User: Which surface of the Immunity 22 family protein from Eubacteriales does this nanobody cover?

Target: MGRNCVEIFDFWCNDRESNDPYGTEFKVRVCSNGEDNYGESEEEYVGTGSWMCGIEEVRNFVGQLDEMNHLQGKHAEIKDVSYGGRLCFDLDRMGHVQVSGTLFGVYGIQSLKFEFTGDQTALGPFLDGLRECLRG

Starting binder: QVQLVESGGGLVQAGGSLRLSCAASGSIAHAKLAGWYRQAPGKQRELVAAIFGNGDIDYADSVKGRFTLSRDNAKNTVYLQMNSLKPEDTAVYYCNVRLARQYWGQGTQVTVSS

The two are predicted to dock like this:
């Protein structure tokens, strides 16, 4: 069914007041499940990638998501410095949230490029989860 | 488990040089980050220099042009060449290697006398 998901987990930050541009790490999991118009399932794609960035990059991402949640912005993005992973959210004119990007595994060898339509009602809970990560 | 052994610290006069080494017990060739942080008394730990999995290197502004980071993948070792040392470079220097997990050395003291 609508089993597409994006999750941030294993969040770690050395010092939330630090200027360390590499002082925050977390993992991003993406899963995509679909059915065609006749109830037949597409193959499931699940991947986990590592993110490394500064805490300010997370704060900026949260700010962008907050603007989207209030229909004041159309794009949110967070980049991984280590292997170049990307996680992007784009709001279309009909209120649909497109989730896209690339995950990289350990050593940057394994990867998953993804794009799917997310549930616009899930943006709020996702944002709340990130706010919890920032609080510690 | 990756173990990190730091060496090369010590006391040096301002204007002098030191070379820090961090030998890892396993491969660090594609680590997310391999490099050095430092912490002076009463200050937060700060990045000094890092090499990333894609080969890019970043330096703190305060050390650009004076410090050089390098990596010898055959020896699983990261080096920090520190030239033109200043008293403000005095700190404990920590090796940091990030694979699936983060690994830290125990630290090596660098003291620069004026």
């Amino acid at each position: 069914m609508g089993r597409n998901c994006v999750e941030i987990f294993d969040f770690w930050c050395n010092d939330r007041e630090s200027n360390d541009p590499y002082g925050t790490e977390f993992k991003v999991r993406v899963c995509s499940n679909g059915e065609d118009n006749y109830g037949e399932s597409e193959e499931e794609y699940v991947g986990t990638g590592s993110w490394m960035c500064g805490i300010e990059e997370v704060r900026n991402f949260v700010g962008q998501l907050d603007e989207m949640n209030h229909l004041q912005g159309k794009h949110a993005e967070i980049k991984d410095v280590s292997y170049g992973g990307r996680l992007c959210f784009d709001l279309d004119r009909m209120g649909h949230v497109q989730v896209s990007g690339t995950l990289f595994g350990v050593y940057g060898i394994q990867s998953l490029k993804f794009e799917f339509t997310g549930d616009q009602t899930a943006l709020g809970p996702f944002l709340d989860g990130l706010r919890e990560c920032l609080r510690g | 488990q990756v173990q990190l052994v730091e060496s090369g610290g010590g006391l040096v006069q301002a204007g002098g040089s030191l070379r820090l080494s961090c030998a890892a017990s396993g491969s660090i060739a594609h680590a997310k980050l391999a490099g050095w942080y430092r912490q002076a008394p009463g200050k937060q730990r700060e990045l000094v220099a890092a090499i990333f999995g894609n080969g890019d290197i970043d330096y703190a502004d305060s050390v650009k042009g004076r410090f050089t980071l390098s990596r010898d993948n055959a020896k699983n070792t990261v080096y920090l060449q520190m030239n033109s040392l200043k008293p403000e470079d005095t700190a404990v220097y920590y090796c940091n290697v990030r694979l699936a997990r983060q690994y830290w050395g125990q630290g090596t003291q660098v003291t620069v006398s004026s």

Expert: It covers several loops and the neighboring strands. The target offers hydrophobic side chains at W12, Y22, M52, Y83 and Y107, and acidic ones at D15, D20 and E25. Numbering runs sequentially along each chain, without an antibody scheme. All structures are predicted, and the binding outcomes are computed from them, not measured.

User: What does L33P/F52T do?

Expert: Binder L33 in CDR1 and F52 in CDR2 both rest against target Y22 and M52. The pair is predicted to bind worse. P33 keeps both contacts, but T52 only grazes Y22, the binder shifts, and its K32 loses a salt bridge to target E25. Either edit could be responsible.

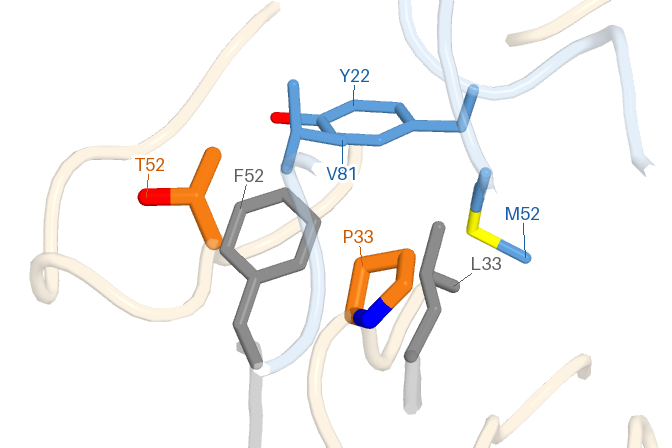
L33P/F52T near target Y22, M52 and V81, with old side chains gray, new ones orange and target residues blue. Each close-up shows one of several predicted models, with close polar atoms joined by dashes; the text follows the consensus of the predictions, so the two can differ.

User: And L33D alone?

Expert: This replaces the leucine lying against target Y22 and M52. Predicted affinity is far lower, and no reliable pose emerges. Burying a carboxylate against those hydrophobic side chains is probably costly.

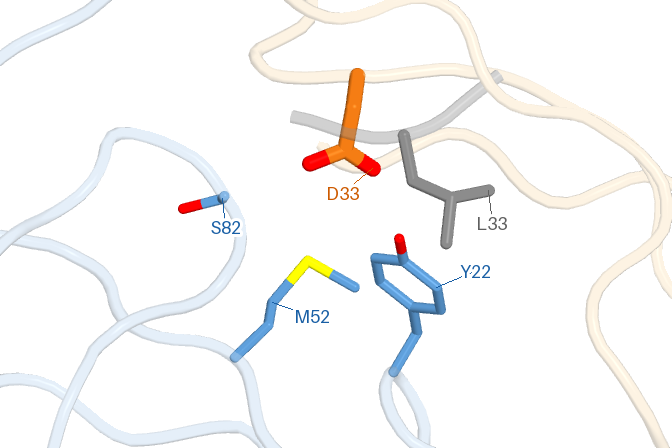
L33D with target Y22, M52 and S82.

User: What about Q102R in CDR3?

Expert: Binder Q102 contacts target W12 and hydrogen-bonds to E25. The edit is predicted to improve binding, and this design becomes the incumbent, the base for further edits. Arginine keeps both partners and forms a salt bridge with E25, so charge pairing likely explains the gain.

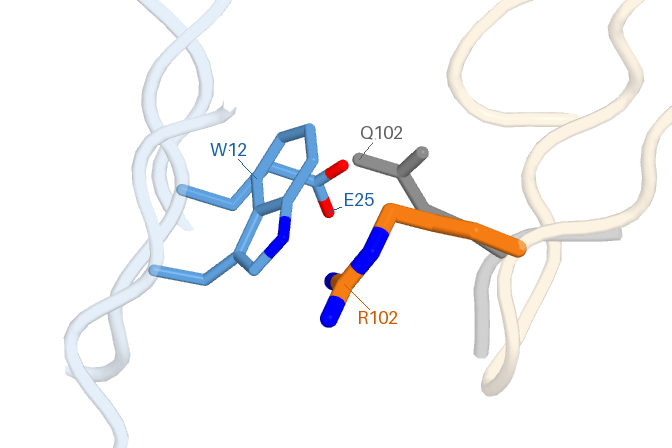
Q102R with target W12 and E25.

User: How does F52I/L99G fare?

Expert: Binder F52 sits against target Y22 and M52, while L99 in CDR3 only brushes target Y107. The pair is predicted to bind far better and is carried forward. I52 keeps its partners and adds target S82; G99 skims target V106 and Y107. Isoleucine may fit more snugly, or glycine may relax the loop, but this round cannot separate them.

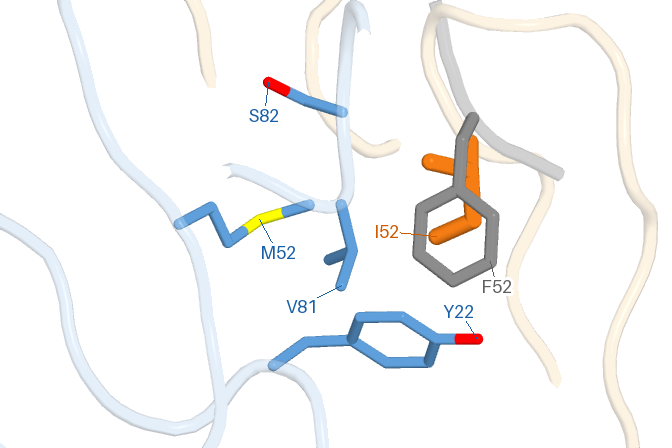
F52I with target Y22, M52, V81 and S82.

User: What happens with H30V/R102V?

Expert: Binder H30 in CDR1 has a backbone hydrogen bond with target Y83, and R102 engages target W12 and E25. The calculation strongly disfavors the pair. V30 bonds to target Y107 instead, V102 hardly reaches E25, and binder K32 loses its backbone bond with Y83. Both the missing salt bridge and the rearranged CDR1 bonds may contribute.

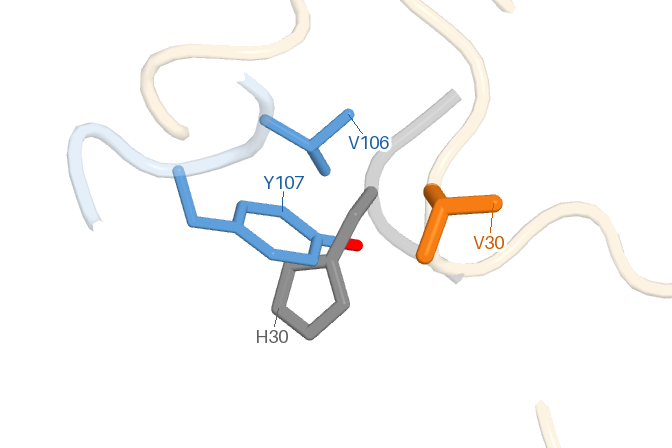
H30V with target V106 and Y107.

User: And H30N/D58G?

Expert: Binder H30 has that bond with target Y83, while D58 in CDR2 touches and hydrogen-bonds to target Y22. Predicted affinity is higher, so both edits join the incumbent. N30 keeps the Y83 bond and lies against target Y107, while G58 nearly lets go of Y22. In the framework, R45 gains hydrogen bonds to target N14, and L47 meets target D20. The framework may settle closer, though neither edit can take sole credit.

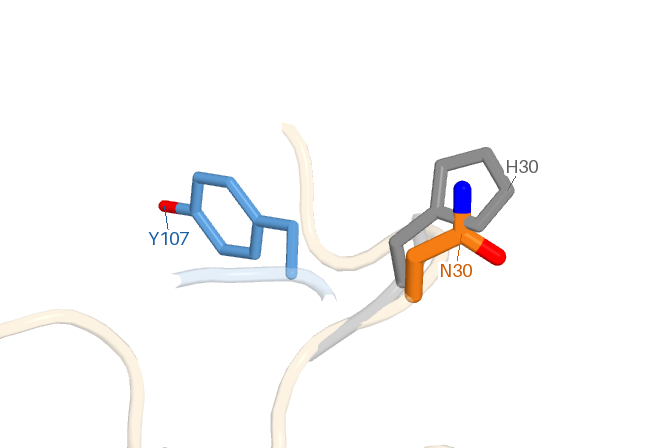
H30N with target Y107.

User: What does G53L/R102K do?

Expert: Binder G53 in CDR2 lightly touches target S82 and Y83; R102 leans on target W12 and pairs with E25. These edits are predicted to diminish binding. K102 preserves the arginine's contacts and L53 presses on Y83, but binder N30 and K32 lose their backbone bonds with that tyrosine. The leucine may crowd CDR1, although lysine could also carry a cost.

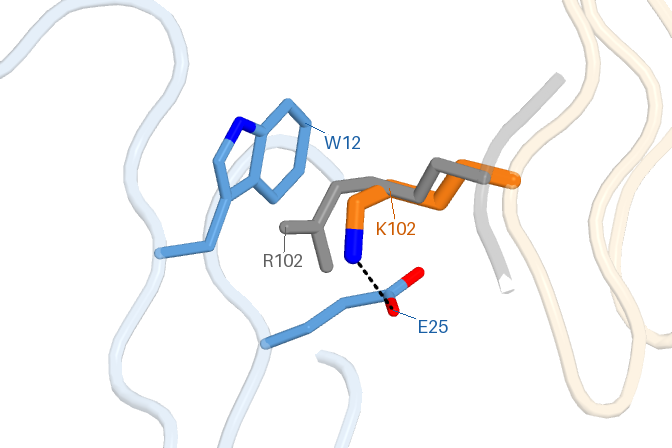
R102K with target W12 and E25.

User: How about L33P/I52L?

Expert: Both binder residues contact target Y22 and M52, and I52 also reaches target V81. The design is predicted to bind much worse. In a shifted pose, both keep Y22 but leave M52, with P33 moving to target S82 and Y83, and L52 to target P21. New backbone bonds form, but apparently cannot make up for the lost M52 packing and binder K32's broken salt bridge.

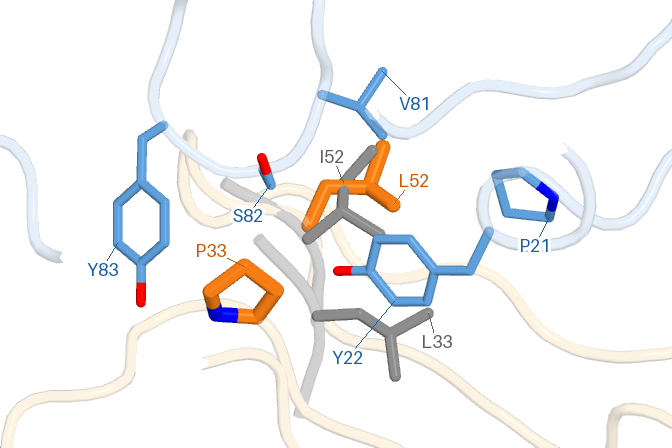
I52L and L33P with target P21, Y22, V81, S82 and Y83, the old binder superimposed on the new pose.

User: What comes of R98G?

Expert: Binder R98 in CDR3 touches target W12, hydrogen-bonds to the Y22 backbone and forms a salt bridge with E25. The edit is predicted to impair binding. Glycine makes no lasting contact, and framework contacts with target N14 and D20 are lost. Binder R102 takes over the Y22 bond, which may cushion the loss of the salt bridge.

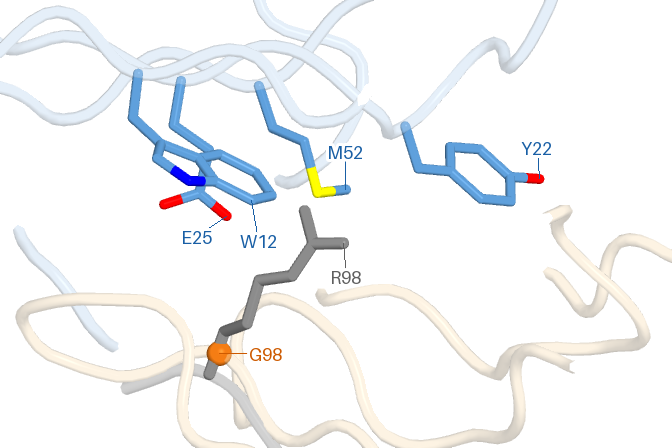
R98G with target W12, Y22, E25 and M52.

User: And A29L/R102Y?

Expert: Binder A29 in CDR1 grazes target Y107, and R102 holds target W12 and E25. Predicted affinity is lower than the incumbent's. L29 finds no stable partner, and binder R45 loses its bonds to target N14. Y102 still contacts W12 and E25, but its neutral hydrogen bond may be a poor substitute for the salt bridge.

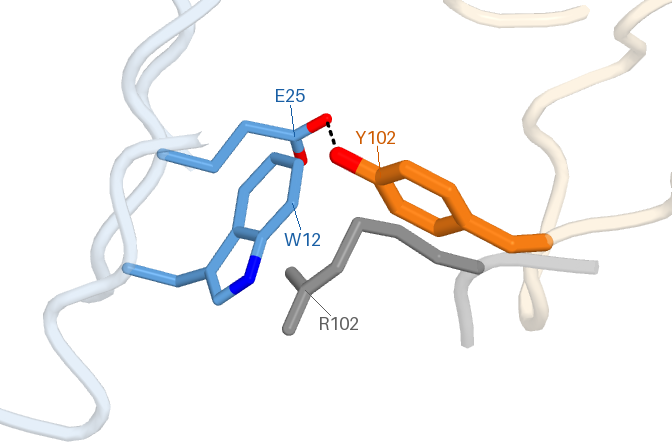
R102Y with target W12 and E25.

User: What about I52F/G99E?

Expert: Binder I52 nestles among target Y22, M52 and V81, while G99 just brushes target Y107. This pair is heavily disfavored by the calculation. No dependable pose is available to explain why. Added bulk or a new negative charge near an acidic surface could each play a part.

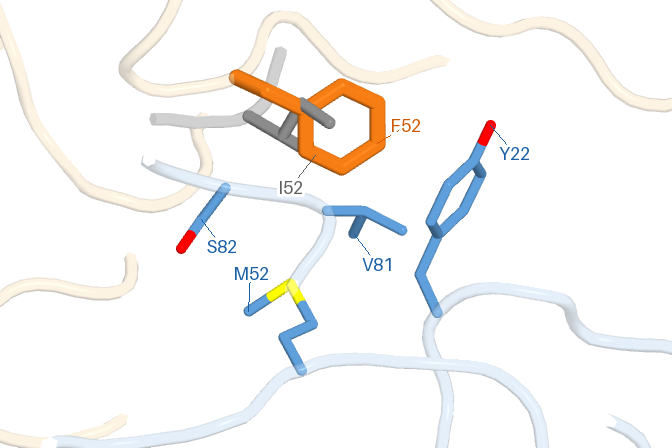
I52F with target Y22, M52, V81 and S82.

User: How does N54H/R102L compare?

Expert: Binder N54 in CDR2 shares a backbone-to-backbone hydrogen bond with target S82, and R102 contacts target W12 and E25. The design is predicted to bind worse. H54 trades that bond for contact with target Y83, and L102 keeps only W12. Packing probably fails to repay the lost polar interactions.

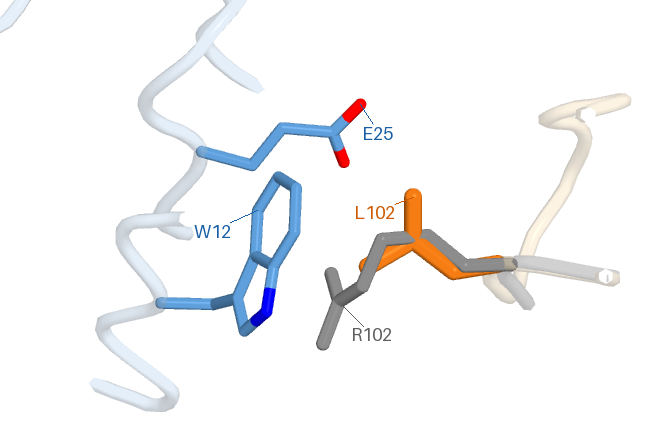
R102L with target W12 and E25.

User: What does I52Y do alone?

Expert: It replaces the isoleucine between target Y22, M52 and V81. Predicted affinity is much lower, with no trustworthy pose. The likely reason is that the phenol ring is too large for this space.

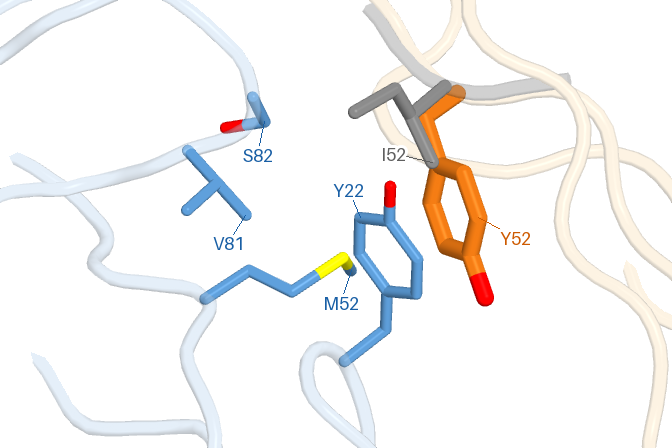
I52Y with target Y22, M52, V81 and S82.

User: And A31L/R102S?

Expert: Binder A31 in CDR1 skims target Y83 and Y107, while R102 spans target W12 and E25. The calculation disfavors these edits. L31 makes fuller contact with Y107, but S102 scarcely reaches E25, and binder R98 comes off W12. Serine seems too short to stand in for arginine, though its effect is not isolated.

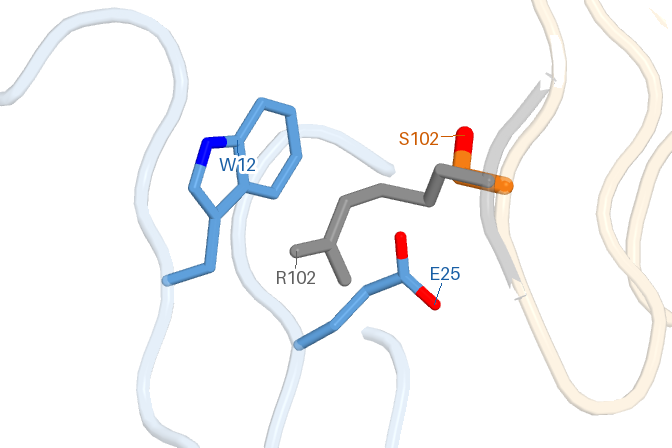
R102S with target W12 and E25.

User: What about I52F by itself?

Expert: The isoleucine touching target Y22, M52 and V81 reverts to the starting residue. This is predicted to diminish binding sharply. F52 keeps Y22 and M52 but misses V81, and binder R45, L47 and R102 each lose a contact. The ring may disturb how the whole binder sits, which suggests that isoleucine contributes to the gain from F52I/L99G.

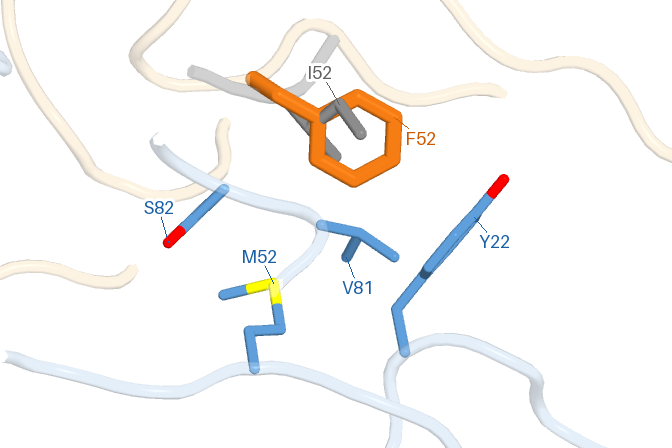
I52F with target Y22, M52, V81 and S82.

User: What happens with G58L/A100L?

Expert: Binder G58 lightly touches target Y22, and A100 in CDR3 grazes target V106. Together the edits are predicted to impair binding. L58 settles against target P21 and Y22, L100 makes only glancing contacts, and binder R45 loses a hydrogen bond to target N14. The contacts do not clearly explain the result.

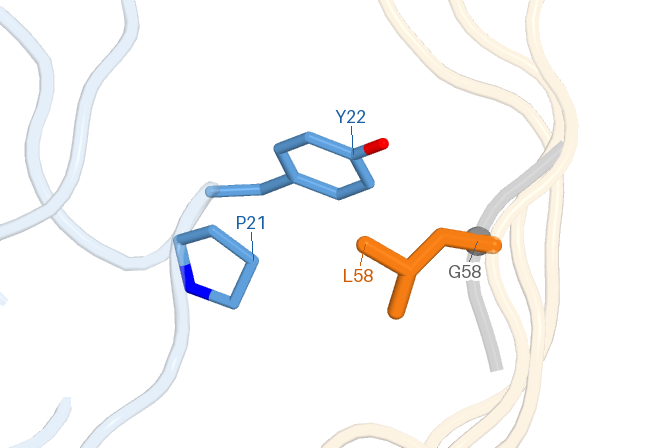
G58L with target P21 and Y22.

User: Which design comes out best?

Expert: The incumbent, H30N/F52I/D58G/L99G/Q102R, is predicted to bind far better than the start, with a confidently modelled interface.

Its sequence: QVQLVESGGGLVQAGGSLRLSCAASGSIANAKLAGWYRQAPGKQRELVAAIIGNGDIGYADSVKGRFTLSRDNAKNTVYLQMNSLKPEDTAVYYCNVRGARRYWGQGTQVTVSS

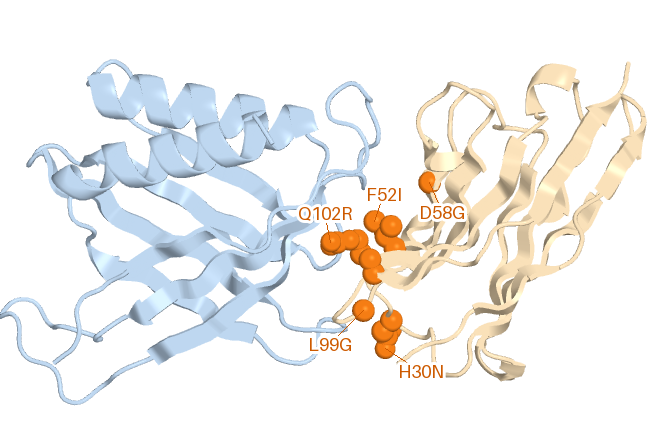
The whole final complex, with the target pale blue, the binder pale orange and side chains that differ from the start as orange spheres.

User: So what does this target want from a binder?

Expert: The predictions favor aliphatic side chains against target Y22 and M52, supplied by binder L33 and I52. They also favor positive charge around target E25, from binder K32, R98 and R102, with single edits supporting both arginines.

Around that core, binder N30, K32 and N54 make backbone hydrogen bonds with the target's S82 and Y83 loop, while framework Y37 and R45 bond to target D20 and N14, respectively. Binder N30, G58 and G99 are favored only as parts of paired edits, so their individual worth is uncertain.

On the binder, the predictions argue against aromatic rings at 52, aspartate at 33 and removing the arginine side chain at 98. With less certainty, because the edits come in pairs, they also disfavor proline at 33, added bulk at 53 or 58, and replacing R102.